Q: How does a small binder grip a site that combines exposed strand edges, which need backbone hydrogen bonds, with helices where greasy and charged side chains sit side by side? The target is glutathione S-transferase omega from Bilateria.

Target sequence: MRFCPYAQRTRLFLAAKGIEHETINIHLKQKPKWFLLEKNPVGKVPVLEKDGEMVFESLVCNEYLDHAYPEHCLTPRDPVEKMRQTMLLSVFDQMVMSHYYSYLRASQTGDYSALSKKFGFGLQHLEKALTEPFFGGNQPGALDYNLWPWFERFSTIPNRSEELSERRVPRLAAWMERMLEQPAVKACYMPYELYSQFVTSFAAGDPDYDAGLG

Starting minibinder, 94 residues: GELDLDDPDDQARIFLASQDPSNPRREAALGFAILQQFSDDQLEAMREALRERGEEPAVERLRRLMEAMREFRALIEKARAGGGGAPLRFYLVH

Predicted complex (target, then binder):
């Protein structure tokens, strides 16, 4: 999927670390047999390949990149801080990301009454944890980039929920503005018009995963 | 509370907190990320602490993740030794 936030996690790491690579694009609905048989039998992206070895799952790919290319390390060197950030990512996954499609549906009318309260609670937990300009401190780190694909989408989807407002999450709102200025974020930025076409087709019950291809 | 990463009980609590049976792929990825920080001796002590707690499913999950971590470390060493020729390839949905 061109708009896959999981693949964007790894695109952000590659950009932020300055890692030279070759990009291979796979069609969402026409995955070649060689990809399924030879690269990833589960058929999901992202996948990294080096010297015949495959790494898949976005978070595992990002751990691989930090260890295989140790320059500009994004993962905290303090083990306690890394564990804290890993648990924050778990909170995000369980409370915010898990409700992403429900959010997309509600955003079509701006009526969020059916959205789980966990969405707001998860955002408040992240808000409380954000005590510096970035989760990585004075510069974006692994947690910032692992969260950003969804927050980028929240920043562009119309009828934004009050739970994402500056009033409710002032630190996250300011963080979103700072992240939009980061070179890696700009380099990986999802074209708003193409995303808006996808959201429109999703609400109509006939998603156009190929929006922007012509 | 304050965590002591040299205390196997605190290590075991952290590993248990990363578990999520409802999403096994995410559970594996988060557990894997956590385990990167521990030495082999710490991982063995953590496994014993989990066994003392009667957490047999977690003991088996830790064993499997430790095997995966050894394989991952071998991948890292191969990448760093760098055959020098093949580019890193990144596959994504178009």
């Amino acid at each position: 999927m061109r708009f896959c936030p999981y693949a964007q996690r790894t695109r952000l790491f590659l950009a932020a670390k300055g890692i030279e690579h070759e990009t291979i694009n796979i069609h969402l609905k026409q995955k070649p047999k060689w990809f399924l048989l030879e690269k990833n039998p589960v058929g999901k992206v992202p996948v990294l390949e080096k010297d015949g070895e495959m790494v898949f799952e976005s978070l595992v790919c990002n751990e691989y990149l930090d260890h295989a290319y140790p320059e500009h390390c994004l993962t905290p060197r303090d083990p306690v801080e890394k564990m804290r950030q890993t648990m924050l990512l778990s909170v995000f996954d369980q409370m915010v990301m898990s409700h992403y499609y429900s959010y997309l549906r509600a955003s079509q009318t701006g009526d969020y009454s059916a959205l789980s309260k966990k969405f707001g609670f998860g955002l408040q937990h992240l808000e409380k944890a954000l005590t510096e300009p970035f989760f990585g401190g004075n510069q974006p780190g692994a947690l910032d980039y692992n969260l950003w694909p969804w927050f980028e989408r929240f920043s562009t989807i119309p009828n934004r929920s009050e739970e994402l407002s500056e009033r409710r999450v002032p630190r996250l709102a300011a963080w979103m503005e700072r992240m939009l200025e980061q070179p890696a974020v700009k380099a990986c930025y999802m074209p708003y018009e193409l995303y808006s076409q996808f959201v429109t087709s999703f609400a109509a019950g006939d998603p156009d995963y190929d929006a922007g291809l012509g | 509370g304050e965590l002591d990463l040299d205390d196997p009980d605190d290590q075991a609590r952290i590993f248990l907190a990363s578990q999520d049976p409802s999403n096994p792929r995410r559970e594996a990825a988060l557990g894997f990320a956590i385990l990167q920080q521990f030495s082999d001796d710490q991982l063995e002590a953590m496994r014993e602490a989990l066994r003392e707690r009667g957490e047999e499913p977690a003991v088996e999950r830790l064993r499997r993740l430790m095997e995966a971590m050894r394989e991952f470390r071998a991948l890292i060493e191969k990448a760093r030794a760098g055959g020098g020729g093949a580019p890193l390839r990144f596959y994504l949905v178009h």

A: Each replacement can be judged against the baseline, the best design so far. All structures and binding effects here are computed, not measured.

Q: Take V59A+H94P. Binder V59 has no stable target contact, while H94 touches target N25 and L213 and shares a backbone hydrogen bond with I26. What happens?

A: The predicted effect is neutral, so the baseline stays. A59 remains out of contact. P94 keeps target N25 but bonds to the backbone of R2 instead of I26, suggesting that this end of the binder can adjust.

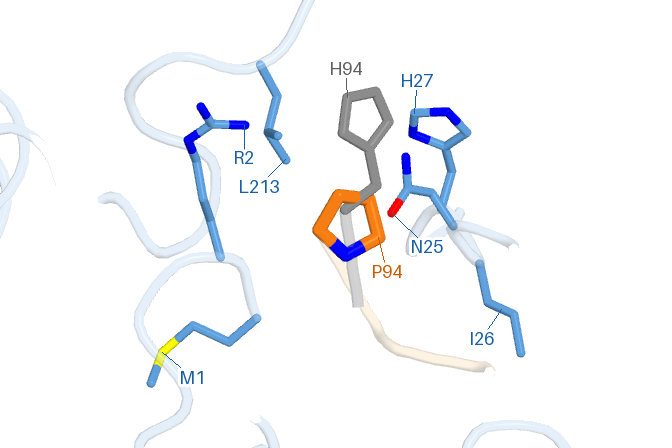
H94P near target R2, N25 and I26, with the old side chain gray, the new one orange and target residues blue. Here and below, any dashes link polar atoms that lie close in one sampled model; the text counts only contacts that most of the models share.

Q: What about Q37T+R80N? Binder loop residue Q37 rests against target P79, K82 and M83, and R80, in helix 4, hydrogen-bonds to the backbone of target H67.

A: The predicted effect is negative, and both are dropped. The variant cannot be placed reliably on the target, so no contacts explain the result or single out either replacement.

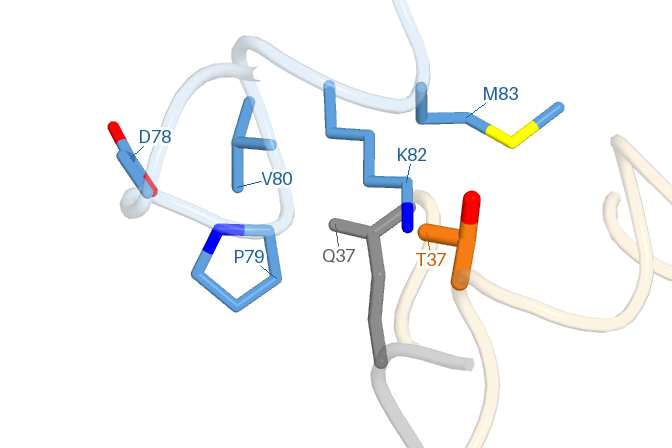
Q37T beside target P79, K82 and M83.

Q: Q36V changes a helix 2 glutamine that only grazes target E63, H67 and K82. How does it fare?

A: Its predicted effect is positive, making it the new baseline. V36 settles against target H67, and binder A79 gains target Y64, though binder Q37 loses target M83. A compact nonpolar side chain probably fits here better than a flexible amide.

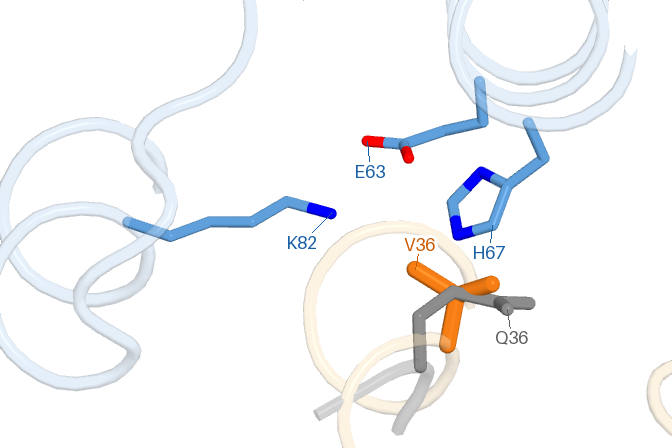
Q36V with target E63, H67 and K82.

Q: And I76V+L92D? In helix 4, I76 touches target Y64, H67 and A68. On the binder's strand, L92 lies against target R11 and T23.

A: The pair has a positive predicted effect and is carried forward. V76 gives up target A68, which binder R80 picks up along with P70. D92 forms a salt bridge with target R11 and keeps the backbone bonds to I24 and I26. A polar group may suit the arginine's surroundings better than leucine, but neither replacement can be credited alone.

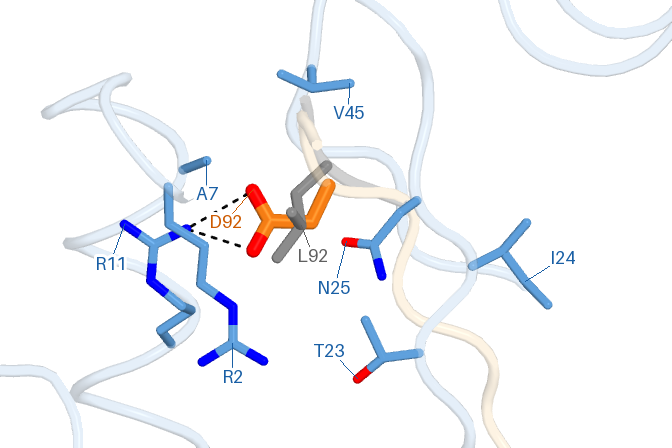
L92D among target R11, T23 and I24.

Q: L88P sits in the loop before the strand, where leucine contacts target H21, L48 and Y69. What does proline do?

A: The predicted effect is neutral, and leucine stays. P88 touches target I19, K50 and Y69 and retains the backbone bond to E22, apparently an even trade.

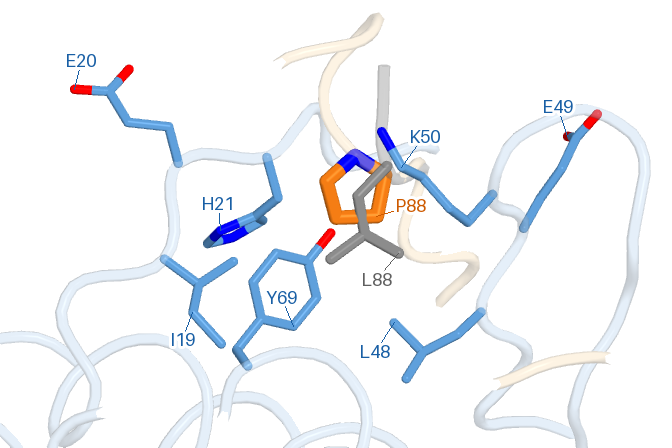
L88P near target I19, H21, K50 and Y69.

Q: On the strand, Y91 touches target I24, W34, F35, K39, V47 and E49, also hydrogen-bonding to E49. What comes of Y91L?

A: Predicted binding is essentially unchanged, so the baseline keeps tyrosine. L91 loses the bond to target E49 but holds W34, F35 and V47, including the backbone bond to V47. That hydrophobic cluster and backbone pairing may be what this position mainly needs.

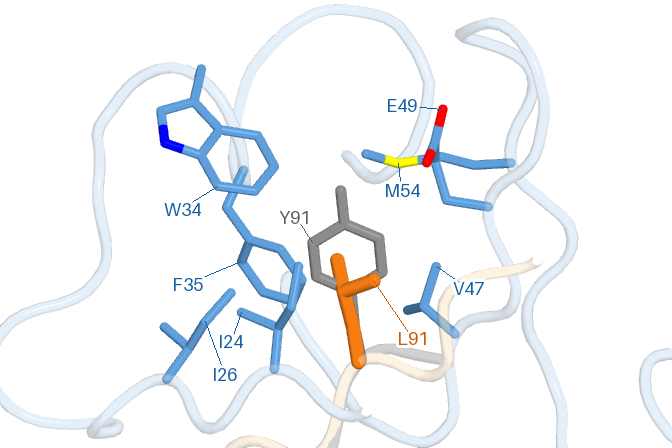
Y91L with target W34, F35, V47 and E49.

Q: Its binder neighbour F90 lies among target T10, R11, L14, H21, P46 and L48. What about F90N?

A: This too is neutral in the predictions and is not kept. N90 reaches only target L14 and L48, but the backbone bonds to E22 and I24 persist. The strand seems to depend more on those than on the ring.

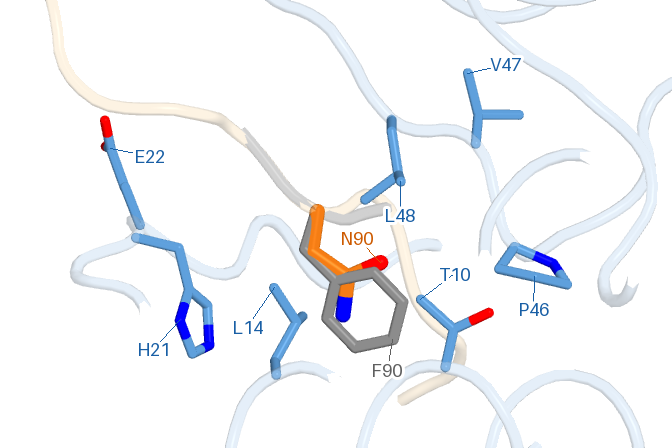
F90N among target L14, E22 and L48.

Q: S18V alters a helix 1 serine with no lasting target contact. What is the result?

A: A positive predicted effect brings V18 into the baseline. It meets target S90. Binder Q11 gains target M83, and binder F32 and V36 gain target E63, while binder L5 loses target M83 and binder R89 its salt bridge to target E49. Valine plausibly adds surface that helps seat the helices.

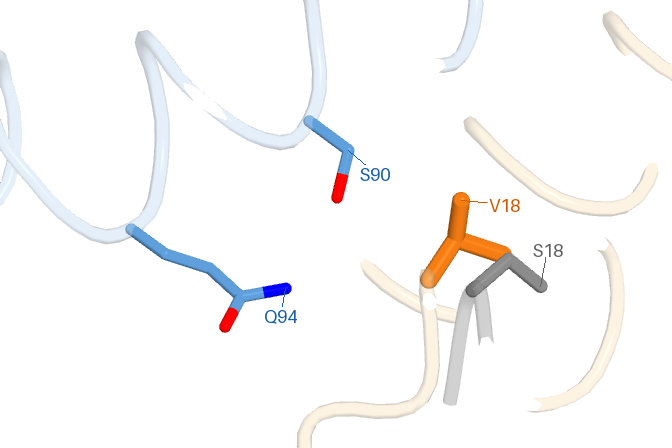
S18V beside target S90 and Q94.

Q: In helix 2, I34 leans on target M83 and T86. How does I34F compare?

A: The predicted effect is neutral, leaving isoleucine in place. F34 touches the same residues while nearby contacts reshuffle, so the extra bulk appears to add little.

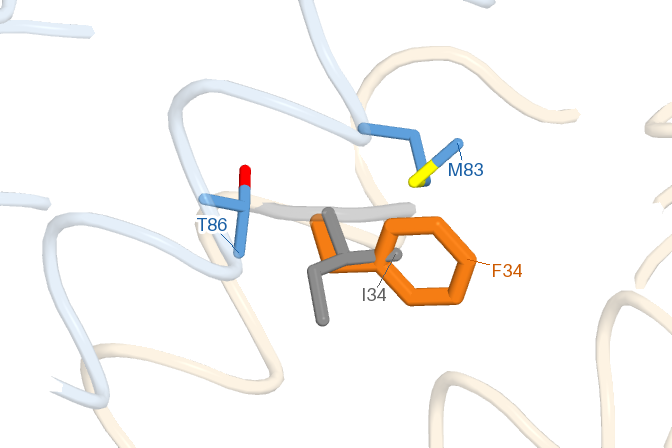
I34F with target M83 and T86.

Q: Consider L3Y+D92Y. Binder loop residue L3 just brushes target M87, and D92 has its salt bridge to target R11.

A: Together their predicted effect is neutral, and neither is adopted. Y3 lies against target M87. Y92 loses the salt bridge and the backbone bond to target I26, but touches R2, T23 and N25. New packing may offset the lost bonds.

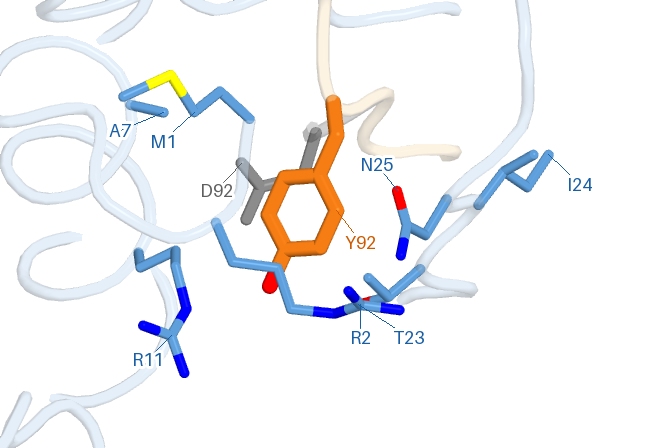
D92Y near target R2, R11, T23 and N25.

Q: What of Q11L+R26Q? Q11, in helix 1, touches target M83. R26, in helix 2, forms a salt bridge with target D93, hydrogen-bonds to Y6 and contacts M97.

A: The predicted effect is positive, and both join the baseline. L11 hardly reaches target M83, while Q26 hydrogen-bonds to target D93. Binder L5 and V76 gain target P79 and Y64 respectively, and binder F32 loses target E63. These contacts do not clearly explain the gain.

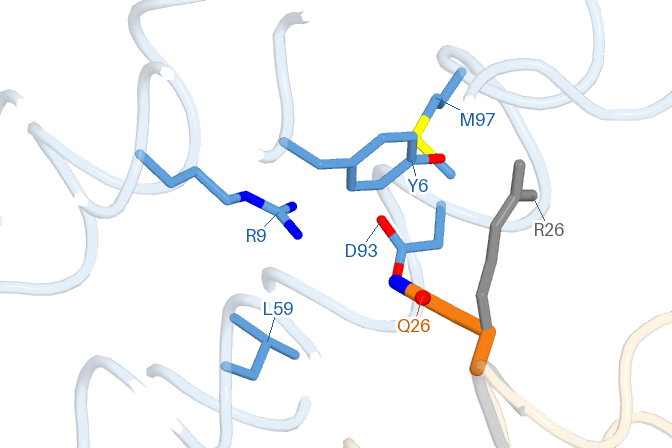
R26Q with target Y6, D93 and M97.

Q: In I14L+L30K, the helix 1 isoleucine starts against target M83 and M87, and the helix 2 leucine against target L59, L89 and S90. What follows?

A: The predicted effect is strongly negative, so the baseline stands. Binder L14 keeps both methionines. K30 touches target T86 and S90 and forms a salt bridge with D93, but leaves L59 and L89, and binder V18 loses target S90. Putting a charge at a hydrophobic contact is the likelier cause, though it is not isolated.

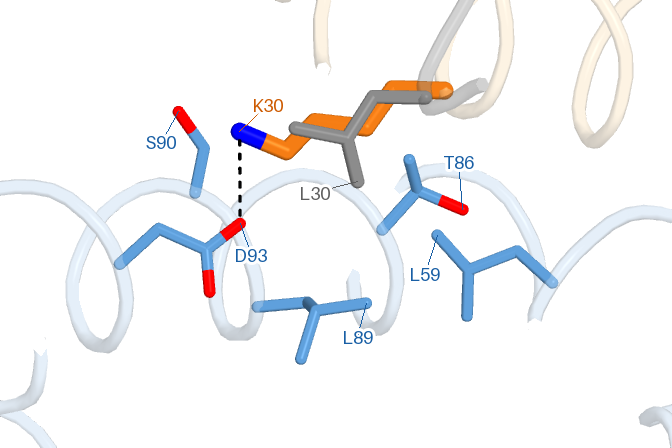
L30K among target L59, L89, S90 and D93.

Q: How about F72R+H94V? F72, in helix 4, contacts target V60, E63, Y64 and H67, and the terminal H94 touches target N25 and H27.

A: A large negative predicted effect rules out this variant. R72 has no stable target contact, whereas V94 keeps histidine's partners and adds a backbone bond to target M1. Losing the aromatic packing probably does the damage, although the two replacements come together.

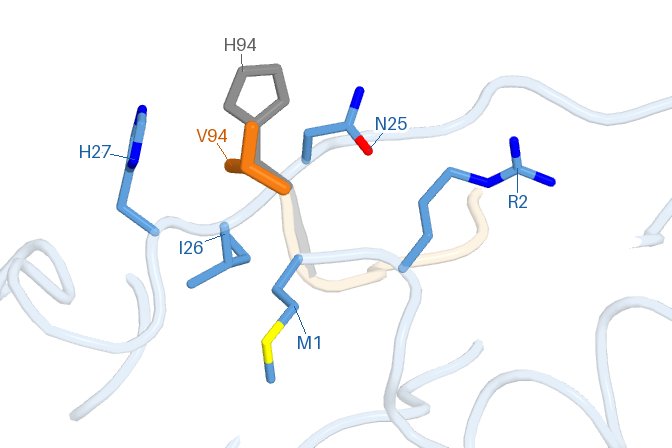
H94V near target M1, N25, I26 and H27.

Q: For Q37D+F90L, binder Q37 now touches target P79 and K82, and binder F90 still sits among target T10, R11, L14, H21, P46 and L48. What is predicted?

A: The effect is positive, and the pair becomes part of the baseline. D37 forms a salt bridge with target K82 and a hydrogen bond with H67, despite the like charge of nearby E63. L90 keeps target R11, L14 and L48 and the backbone pairing. The new polar bonds may help while leucine suffices on the strand, but their shares are unknown.

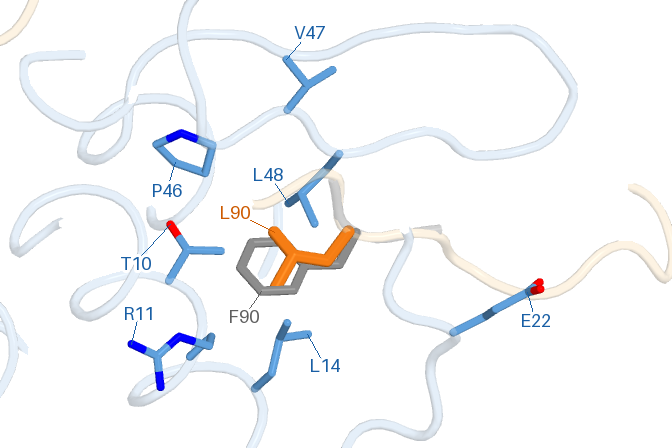
F90L with target R11, L14 and L48.

Q: D92N removes the charge from the strand residue paired with target R11. What does that do?

A: The predicted effect is neutral, and aspartate stays. N92 hydrogen-bonds to target N25 and keeps the backbone bonds to I24 and I26, so the salt bridge looks replaceable.

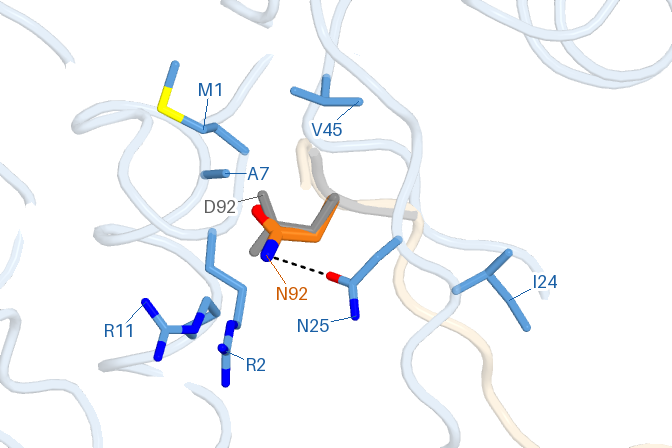
D92N beside target R11, I24 and N25.

Q: Which design comes out best overall?

A: The one carrying Q11L+S18V+R26Q+Q36V+Q37D+I76V+F90L+L92D. Relative to the start its predicted effect is strongly positive, and its interface is modelled with confidence.

Final sequence: GELDLDDPDDLARIFLAVQDPSNPRQEAALGFAILVDFSDDQLEAMREALRERGEEPAVERLRRLMEAMREFRALVEKARAGGGGAPLRLYDVH

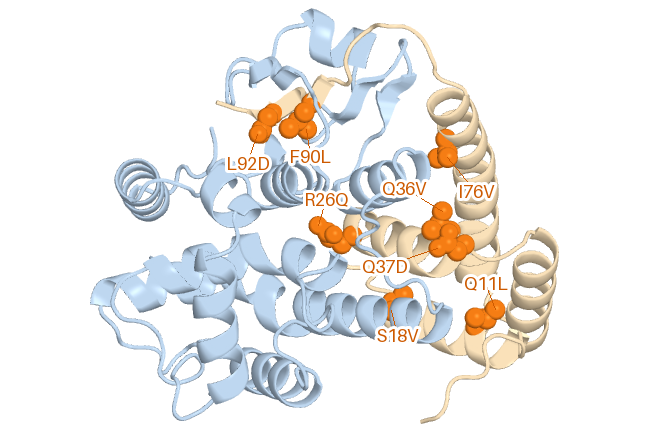
The final complex, with the target pale blue, the binder pale orange and side chains that differ from the start as orange spheres.

Q: So what does this target want from a binder?

A: The predictions favor a strand at binder positions 88 to 94 and its adjoining loops, bonded through the backbone to target E22, I24, I26, V47 and E49. Side chains there have latitude: 90 needs no ring, 91 takes tyrosine or leucine against target W34 and F35, and 92 takes aspartate or asparagine.

On the helical face, they favor nonpolar binder residues: valines at 18 and 36, I14 and I34 against target M83, L30 against target L59 and L89, and F72 against target V60 and Y64. Polar binder residues complete the fit, with Q26 near target Y6 and D37 facing target K82, though each arrives with a partner replacement. The main thing to avoid, as inferred from paired replacements, is a long, positively charged side chain at binder position 30 or 72, even where it offers a new salt bridge.